Engineer: The starting design is a minibinder against a glutaredoxin family protein from a Spirochaetota bacterium.

Target: MIENITFTYRDGSHDAGNVTVYALSTCGHCKRALNFLDSNSVKYRFVYVDLLPSEEKNKLKDYLVQKSNMYVAFPFLVIDDNTFFTGFIEEEWRRMLKLEK

Starting binder: NKKLYFAFLRFDEETETVEVIVKDENGNEVQHFFMDPEPTDDKNAEGAKQIARHLLGDPDAEFVVTFIQ

Folding the sequences together gives this model.
């Protein structure tokens, strides 16, 4: 378990479960994804993986690959530790987060 | 019958990820993403293609993969 990660928490009226976004601080798709969540009032947490100390960064990257069994692209979406989605596709995130329209 | 794309892969030292730029046959950039590195060039190429198909919504897309510096 990645117990030492300090997440940023964004409050919101739409509770889709334990929503976590793993992002890169310099990534345009990551910015669009976070803006999408904010615009839809989604309650979530995120971390900029590239800003983590190297040991924690590598442990997190290994964890994401091992748990998801996916090729990992950023942003990487996790819901309730059991639903994973690589990259940002607005229509798919909308579906997985149970957002309408 | 299948669409052809060009994927350019570079290791990004700043983020310790593989940066992938995908262009169509006309040279237009159609995708730009960062992926967690795989242990070998062949696996990085396969990962990039699968992520690109996923992001493009085209599971039959074909790719010419180039590793750049």
């Amino acid at each position: 378990m990645i117990e030492n990660i300090t997440f940023t928490y964004r409050d919101g009226s739409h509770d889709a479960g334990n929503v976590t976004v793993y992002a890169l601080s310099t990534c345009g798709h990551c910015k669009r994804a976070l803006n999408f969540l904010d615009s839809n009032s989604v309650k979530y947490r995120f971390v900029y993986v590239d800003l983590l100390p190297s040991e924690e960064k590598n442990k997190l990257k290994d964890y994401l690959v091992q748990k998801s069994n996916m090729y990992v692209a950023f942003p990487f979406l996790v819901i309730d530790d059991n639903t994973f989605f690589t990259g940002f596709i607005e229509e798919e995130w909308r579906r997985m987060l149970k957002l309408e329209k | 019958n299948k669409k052809l794309y060009f994927a350019f892969l570079r290791f990004d030292e700043e983020t310790e990820t593989v940066e992938v730029i995908v262009k169509d046959e006309n040279g237009n950039e159609v995708q730009h993403f960062f992926m967690d590195p795989e242990p070998t060039d062949d696996k990085n190429a396969e990962g990039a293609k699968q992520i690109a198909r996923h992001l493009l919504g085209d599971p039959d897309a074909e790719f010419v993969v180039t590793f750049i510096q």

How does it sit?

Analyst: Every structure and outcome here is computed, with no lab measurement behind it. The binder's Thr15, Thr17 and Phe34 gather around target Leu24, while its Glu16 and Asp36 form salt bridges with target Lys57 and Lys61, respectively. Binder residues 34 and 36 make backbone hydrogen bonds with a target strand, at Phe74 and Val72. The binder's helix lies against target Tyr71 and Ala73 and the stretch from Phe85 to Ile89.

Engineer: What does I51W do to the interaction with the target?

Analyst: It is predicted to loosen it greatly. Ile51, on the binder's helix, rests against target Tyr71 and Ala73. With tryptophan there, no reliable binding pose emerges, which suggests the double ring is too bulky for the space.

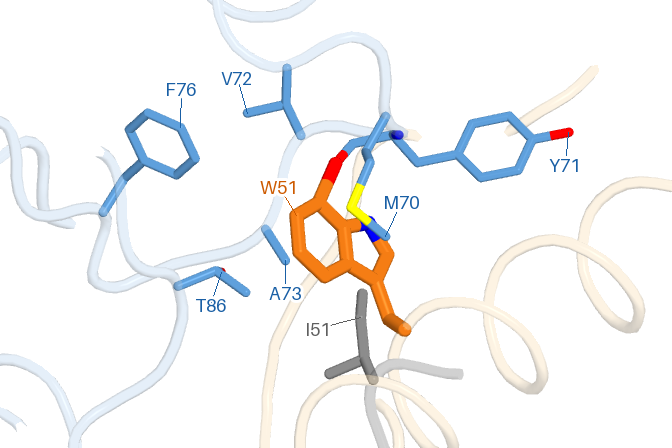
I51W near target Tyr71, Val72 and Ala73, with the old side chain gray, the new one orange and target residues blue. These views use one predicted model apiece and draw its polar contacts as dashes; some don't hold up in repeat predictions, and the text doesn't count them.

Engineer: Would E16H tighten or loosen the grip?

Analyst: Loosen it sharply, by prediction. On the binder's second strand, histidine keeps the backbone hydrogen bond to target Lys61 but loses the salt bridge to Lys57, probably because it lacks a negative charge. Binder Thr17 also leaves target Phe74, and binder His54 leaves target Ile89.

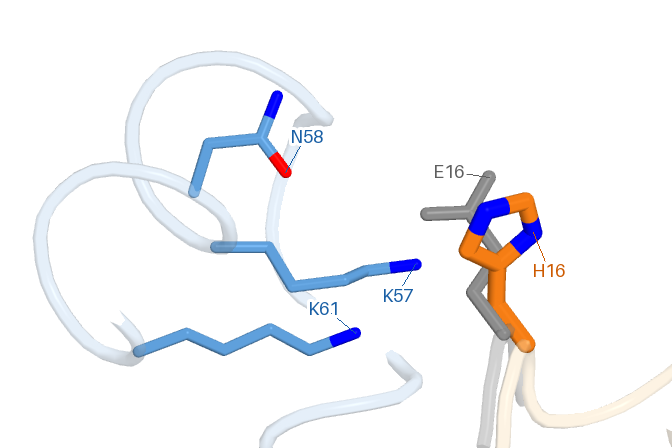
E16H beside target Lys57, Asn58 and Lys61.

Engineer: Does binding get better or worse with E16R+G47S?

Analyst: Much worse, the prediction says. The complex no longer settles into a dependable pose. Arginine would put a positive charge beside two target lysines, a plausible cause. However, the binder's helical Gly47, which only grazes target Tyr71, changes too, so the blame can't be assigned.

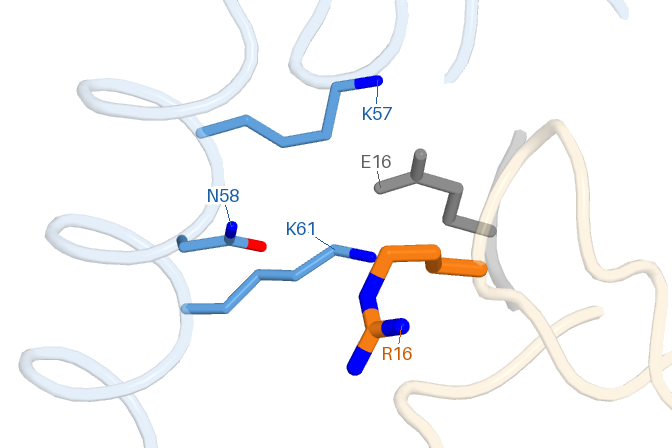
E16R near target Lys57, Asn58 and Lys61, with the variant laid onto the earlier pose.

Engineer: Would I51F count as an affinity-maturing mutation?

Analyst: No, predicted affinity erodes badly. As with tryptophan, the placement of the binder becomes uncertain. The space by target Tyr71 and Ala73 seems to suit a branched aliphatic side chain better than a broad, rigid ring.

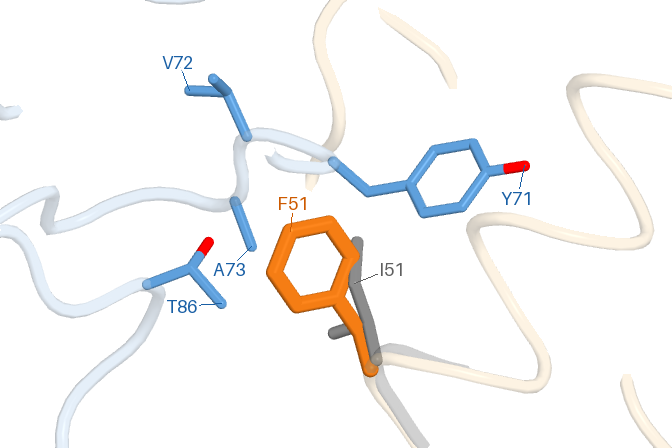
I51F near target Tyr71, Val72 and Ala73, with the variant laid onto the earlier pose.

Engineer: Is E38F a stronger or a weaker candidate?

Analyst: Weaker, as modelled. Phenylalanine in this binder loop leans on target Tyr71 just as glutamate does, so the ring finds no new partner. Farther off, binder His54 loses touch with target Ile89. The local contacts don't explain the decline.

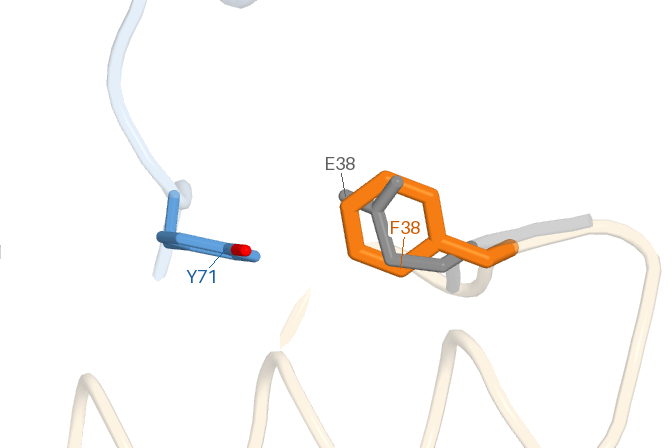
E38F beside target Tyr71.

Engineer: Is binding enhanced by D36G?

Analyst: No, it is predicted to diminish. Glycine keeps this binder loop's backbone hydrogen bond with target Val72, but gives up the packing against Lys61 and Val72 and the salt bridge to Lys61. New contacts from binder Thr15, Glu16 and Met35 don't compensate. The site may need a side chain to fill it, and glycine may also leave the loop too flexible.

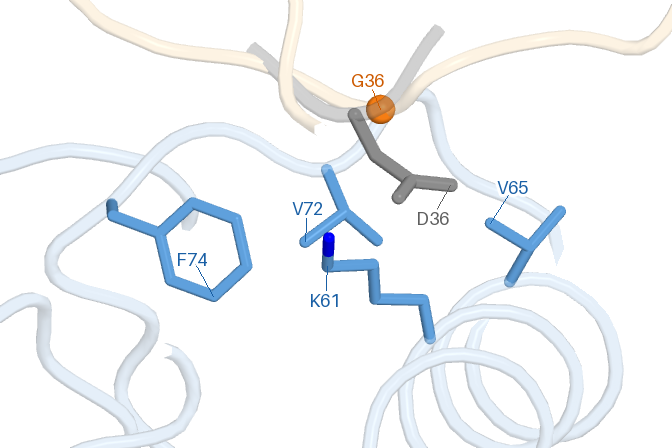
D36G among target Lys61, Val65, Val72 and Phe74.

Engineer: What does Q50V+L55V do to the interaction?

Analyst: It loosens the predicted interaction considerably. Both mutations lie on the binder's helix. Val50 still meets target Tyr71, but Val55 sits on target Phe85 and Thr86, whereas leucine reaches Gly87 and Ile89. The whole pose shifts: binder Glu14 and Thr15 pick up target Thr26, and binder Glu16 loses its bonds to both lysines. Valine is short and a poor helix former, which could matter at either position.

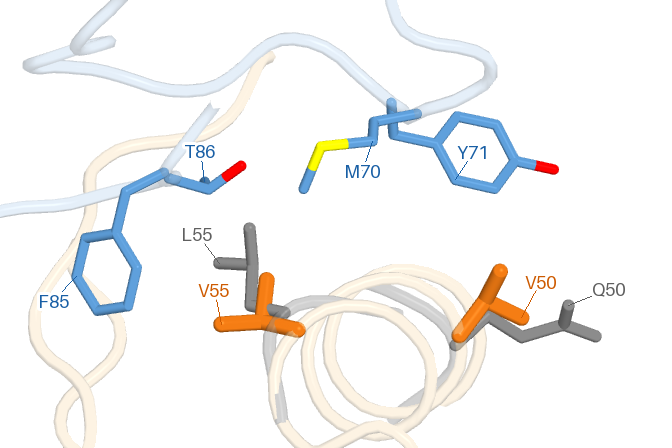
Q50V+L55V near target Tyr71, Phe85 and Thr86, with the old binder laid onto the new pose.

Engineer: Would E16K tighten or loosen the grip?

Analyst: The predicted grip is far looser. The binder's new lysine hardly reaches target Lys57, and both the salt bridge and the backbone bond to target Lys61 disappear. Binder His54 also loses target Ile89. This charge reversal comes alone, strengthening the inference that the lysine patch repels a positive side chain.

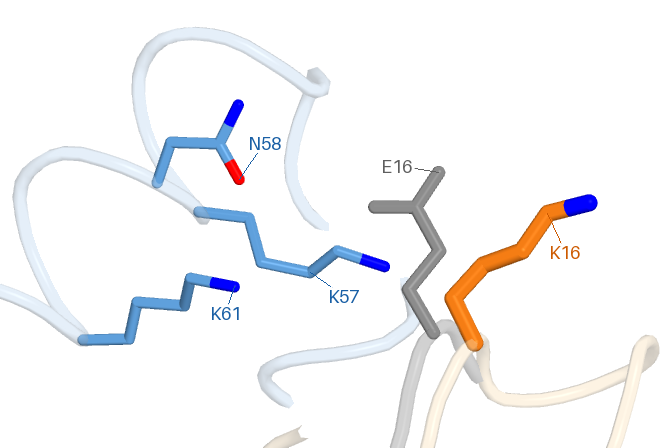
E16K beside target Lys57, Asn58 and Lys61.

Engineer: Does binding get better or worse with E38D+E46D?

Analyst: Worse, according to the prediction. Both binder residues keep their charge but get shorter. Asp38 pulls back from target Tyr71, while position 46 only skims that ring before and after. Aspartate's weaker fit in a helix could be a cost at 46, but the contacts establish no cause.

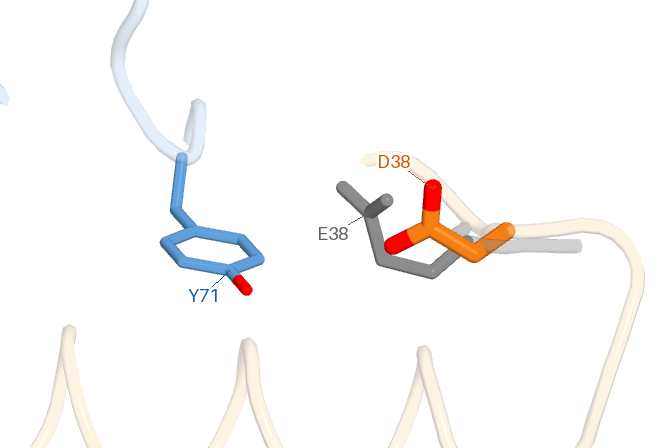
E38D beside target Tyr71.

Engineer: Would T66E count as affinity-maturing?

Analyst: Yes, predicted affinity improves, and this candidate becomes the incumbent. Position 66, on the binder's fourth strand, makes no lasting contact with the target as either threonine or glutamate. An indirect effect through fold or overall charge is possible, but the contacts offer no explanation.

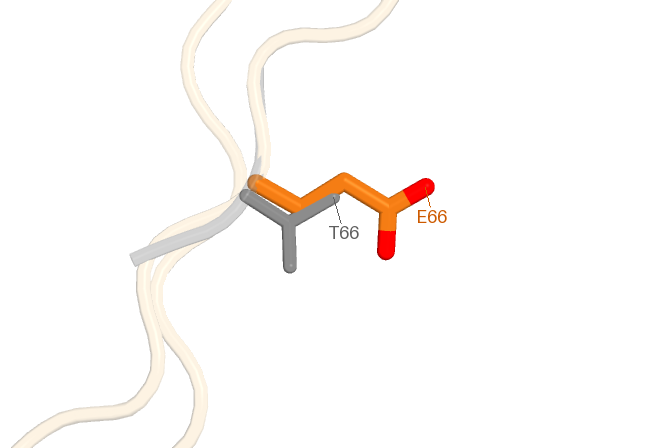
T66E, with no target residue close enough to be drawn.

Engineer: On that incumbent, is T17I+L55F a stronger or a weaker candidate?

Analyst: Much weaker, as computed. In the incumbent, binder Thr17 nestles against target Leu24 and Phe74, and binder Leu55 against target Ile89. With both enlarged, no trustworthy pose remains. Crowding at either site could be responsible, and the pair can't be separated.

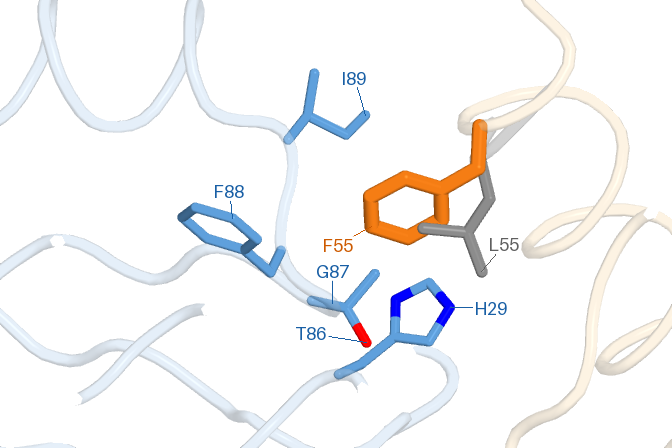
L55F near target Gly87, Phe88 and Ile89, with the variant laid onto the earlier pose.

Engineer: Is binding enhanced by E16I+K43D?

Analyst: No, predicted binding is diminished. Binder Ile16 retains the backbone bond to target Lys61 but cannot form a salt bridge with Lys57. Position 43, on the binder's helix, only brushes target Tyr71 with either side chain. The missing ion pair fits the earlier results at 16, though K43D may contribute.

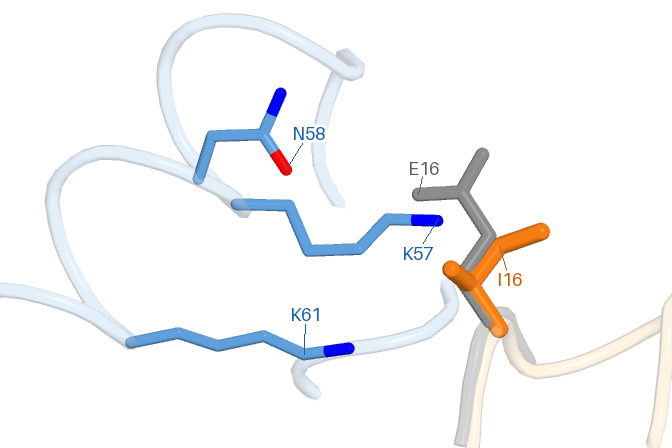
E16I beside target Lys57, Asn58 and Lys61.

Engineer: What does E16D+F34Y do to the interaction?

Analyst: It tightens it in the prediction, so both mutations join T66E in the incumbent. Binder Asp16 keeps the salt bridge to target Lys57 and the backbone bond to Lys61, and now also packs against Lys57. On the binder's third strand, Tyr34 preserves phenylalanine's contacts with target Leu24 and Cys27 and its backbone bond with Phe74. The shorter acid may fit more snugly, but neither mutation can be credited alone.

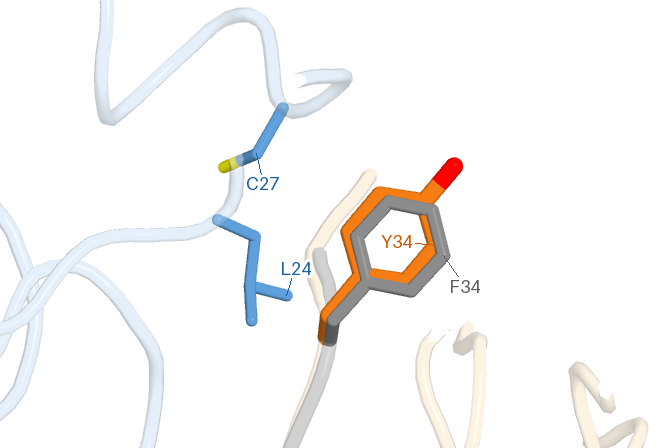
F34Y beside target Leu24 and Cys27.

Engineer: Would F33M+Q50Y tighten or loosen the grip?

Analyst: It is expected to loosen it. On the binder's third strand, Phe33 has a glancing contact with target His29 that methionine doesn't sustain. Binder Tyr50 rests on target Tyr71, as glutamine already does. The added ring finds no new partner, but these small differences don't show which mutation costs more.

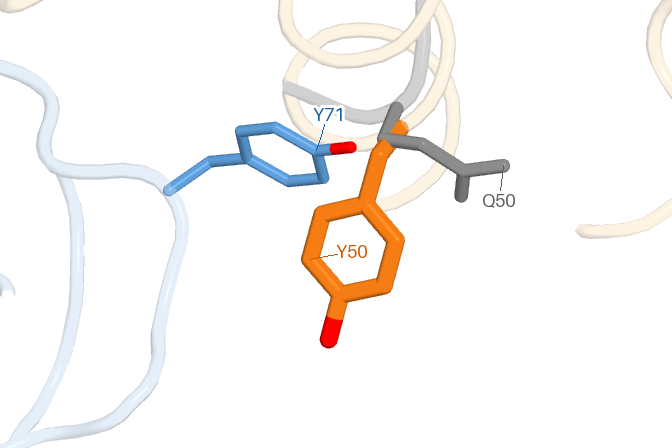
Q50Y beside target Tyr71.

Engineer: Does binding get better or worse with D36V?

Analyst: Better, by prediction, and D36V is carried into the incumbent. Valine gives up the salt bridge to target Lys61 but keeps the packing on Lys61 and Val72 and the backbone bond with Val72. It also reaches target Val65 and Phe74, while binder Glu46 settles against target Tyr71. Taken with the glycine result, this suggests that filling a largely hydrophobic site matters more than pairing with the lysine's charge.

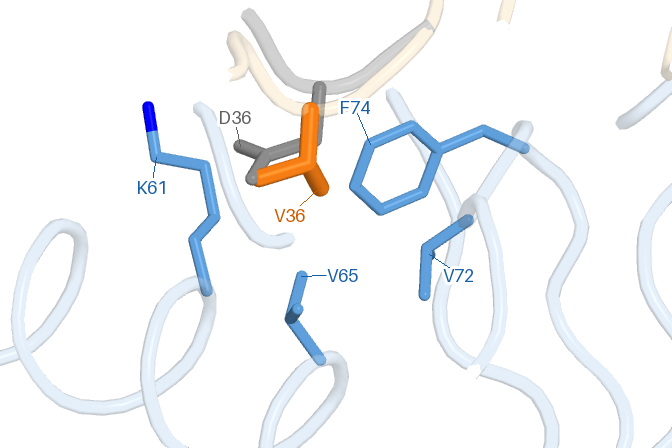
D36V among target Lys61, Val65, Val72 and Phe74.

Engineer: Would E38S count as affinity-maturing?

Analyst: No, predicted affinity stays about flat, and the incumbent keeps Glu38. Serine in this binder loop makes only faint contact with target Tyr71, so glutamate's packing there seems dispensable in this background. That also cautions against blaming the E38D+E46D decline on the same lost contact.

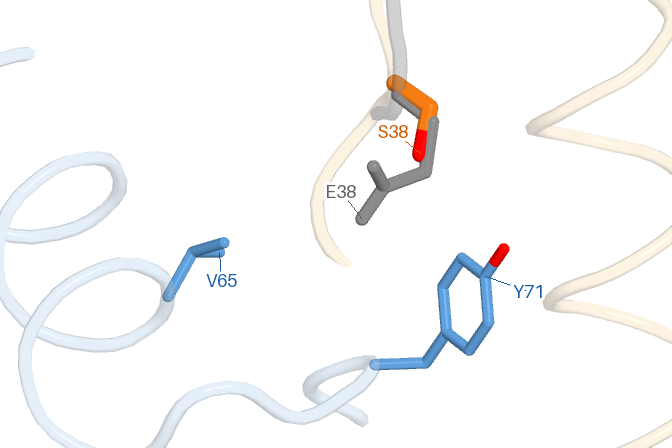
E38S near target Val65 and Tyr71.

Engineer: Which design is best overall?

Analyst: The one carrying E16D+F34Y+D36V+T66E. It is predicted to bind far better than the start, with a confidently modelled interface.

Final binder: NKKLYFAFLRFDEETDTVEVIVKDENGNEVQHFYMVPEPTDDKNAEGAKQIARHLLGDPDAEFVVEFIQ

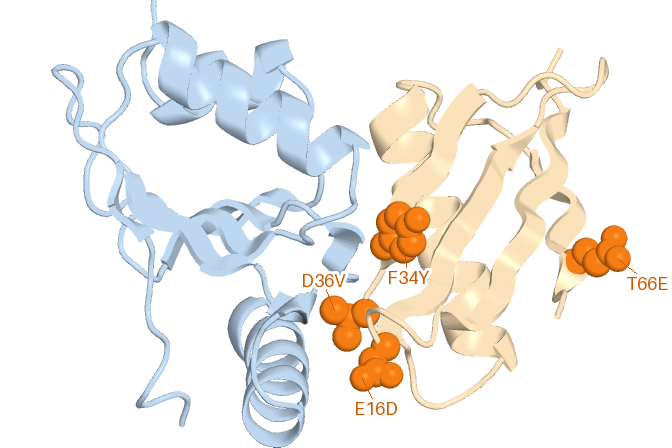
The final complex, with the target pale blue, the binder pale orange and the side chains that differ from the start as orange spheres.

Engineer: So what does this target want from a binder?

Analyst: The predictions favor an acid at binder position 16, facing target Lys57, and a compact hydrophobic side chain at 36, among target Lys61, Val65, Val72 and Phe74. The best design holds an aromatic ring at 34 against target Leu24 and Cys27, threonines at 15 and 17 around Leu24, and backbone bonds from 34 and 36 to the target strand. On the helix it keeps Gln50 and Ile51 against target Tyr71, with His54 and Leu55 toward target Ile89. Glutamate at 66 is favored for reasons the contacts don't reveal, and 38 tolerates serine.

They disfavor losing the negative charge at 16, and especially reversing it, along with glycine at 36, aromatic rings at 51 and phenylalanine at 38. Changes at 17, 50 and 55 fare poorly too, but appear only in pairs, so the case against each is less certain.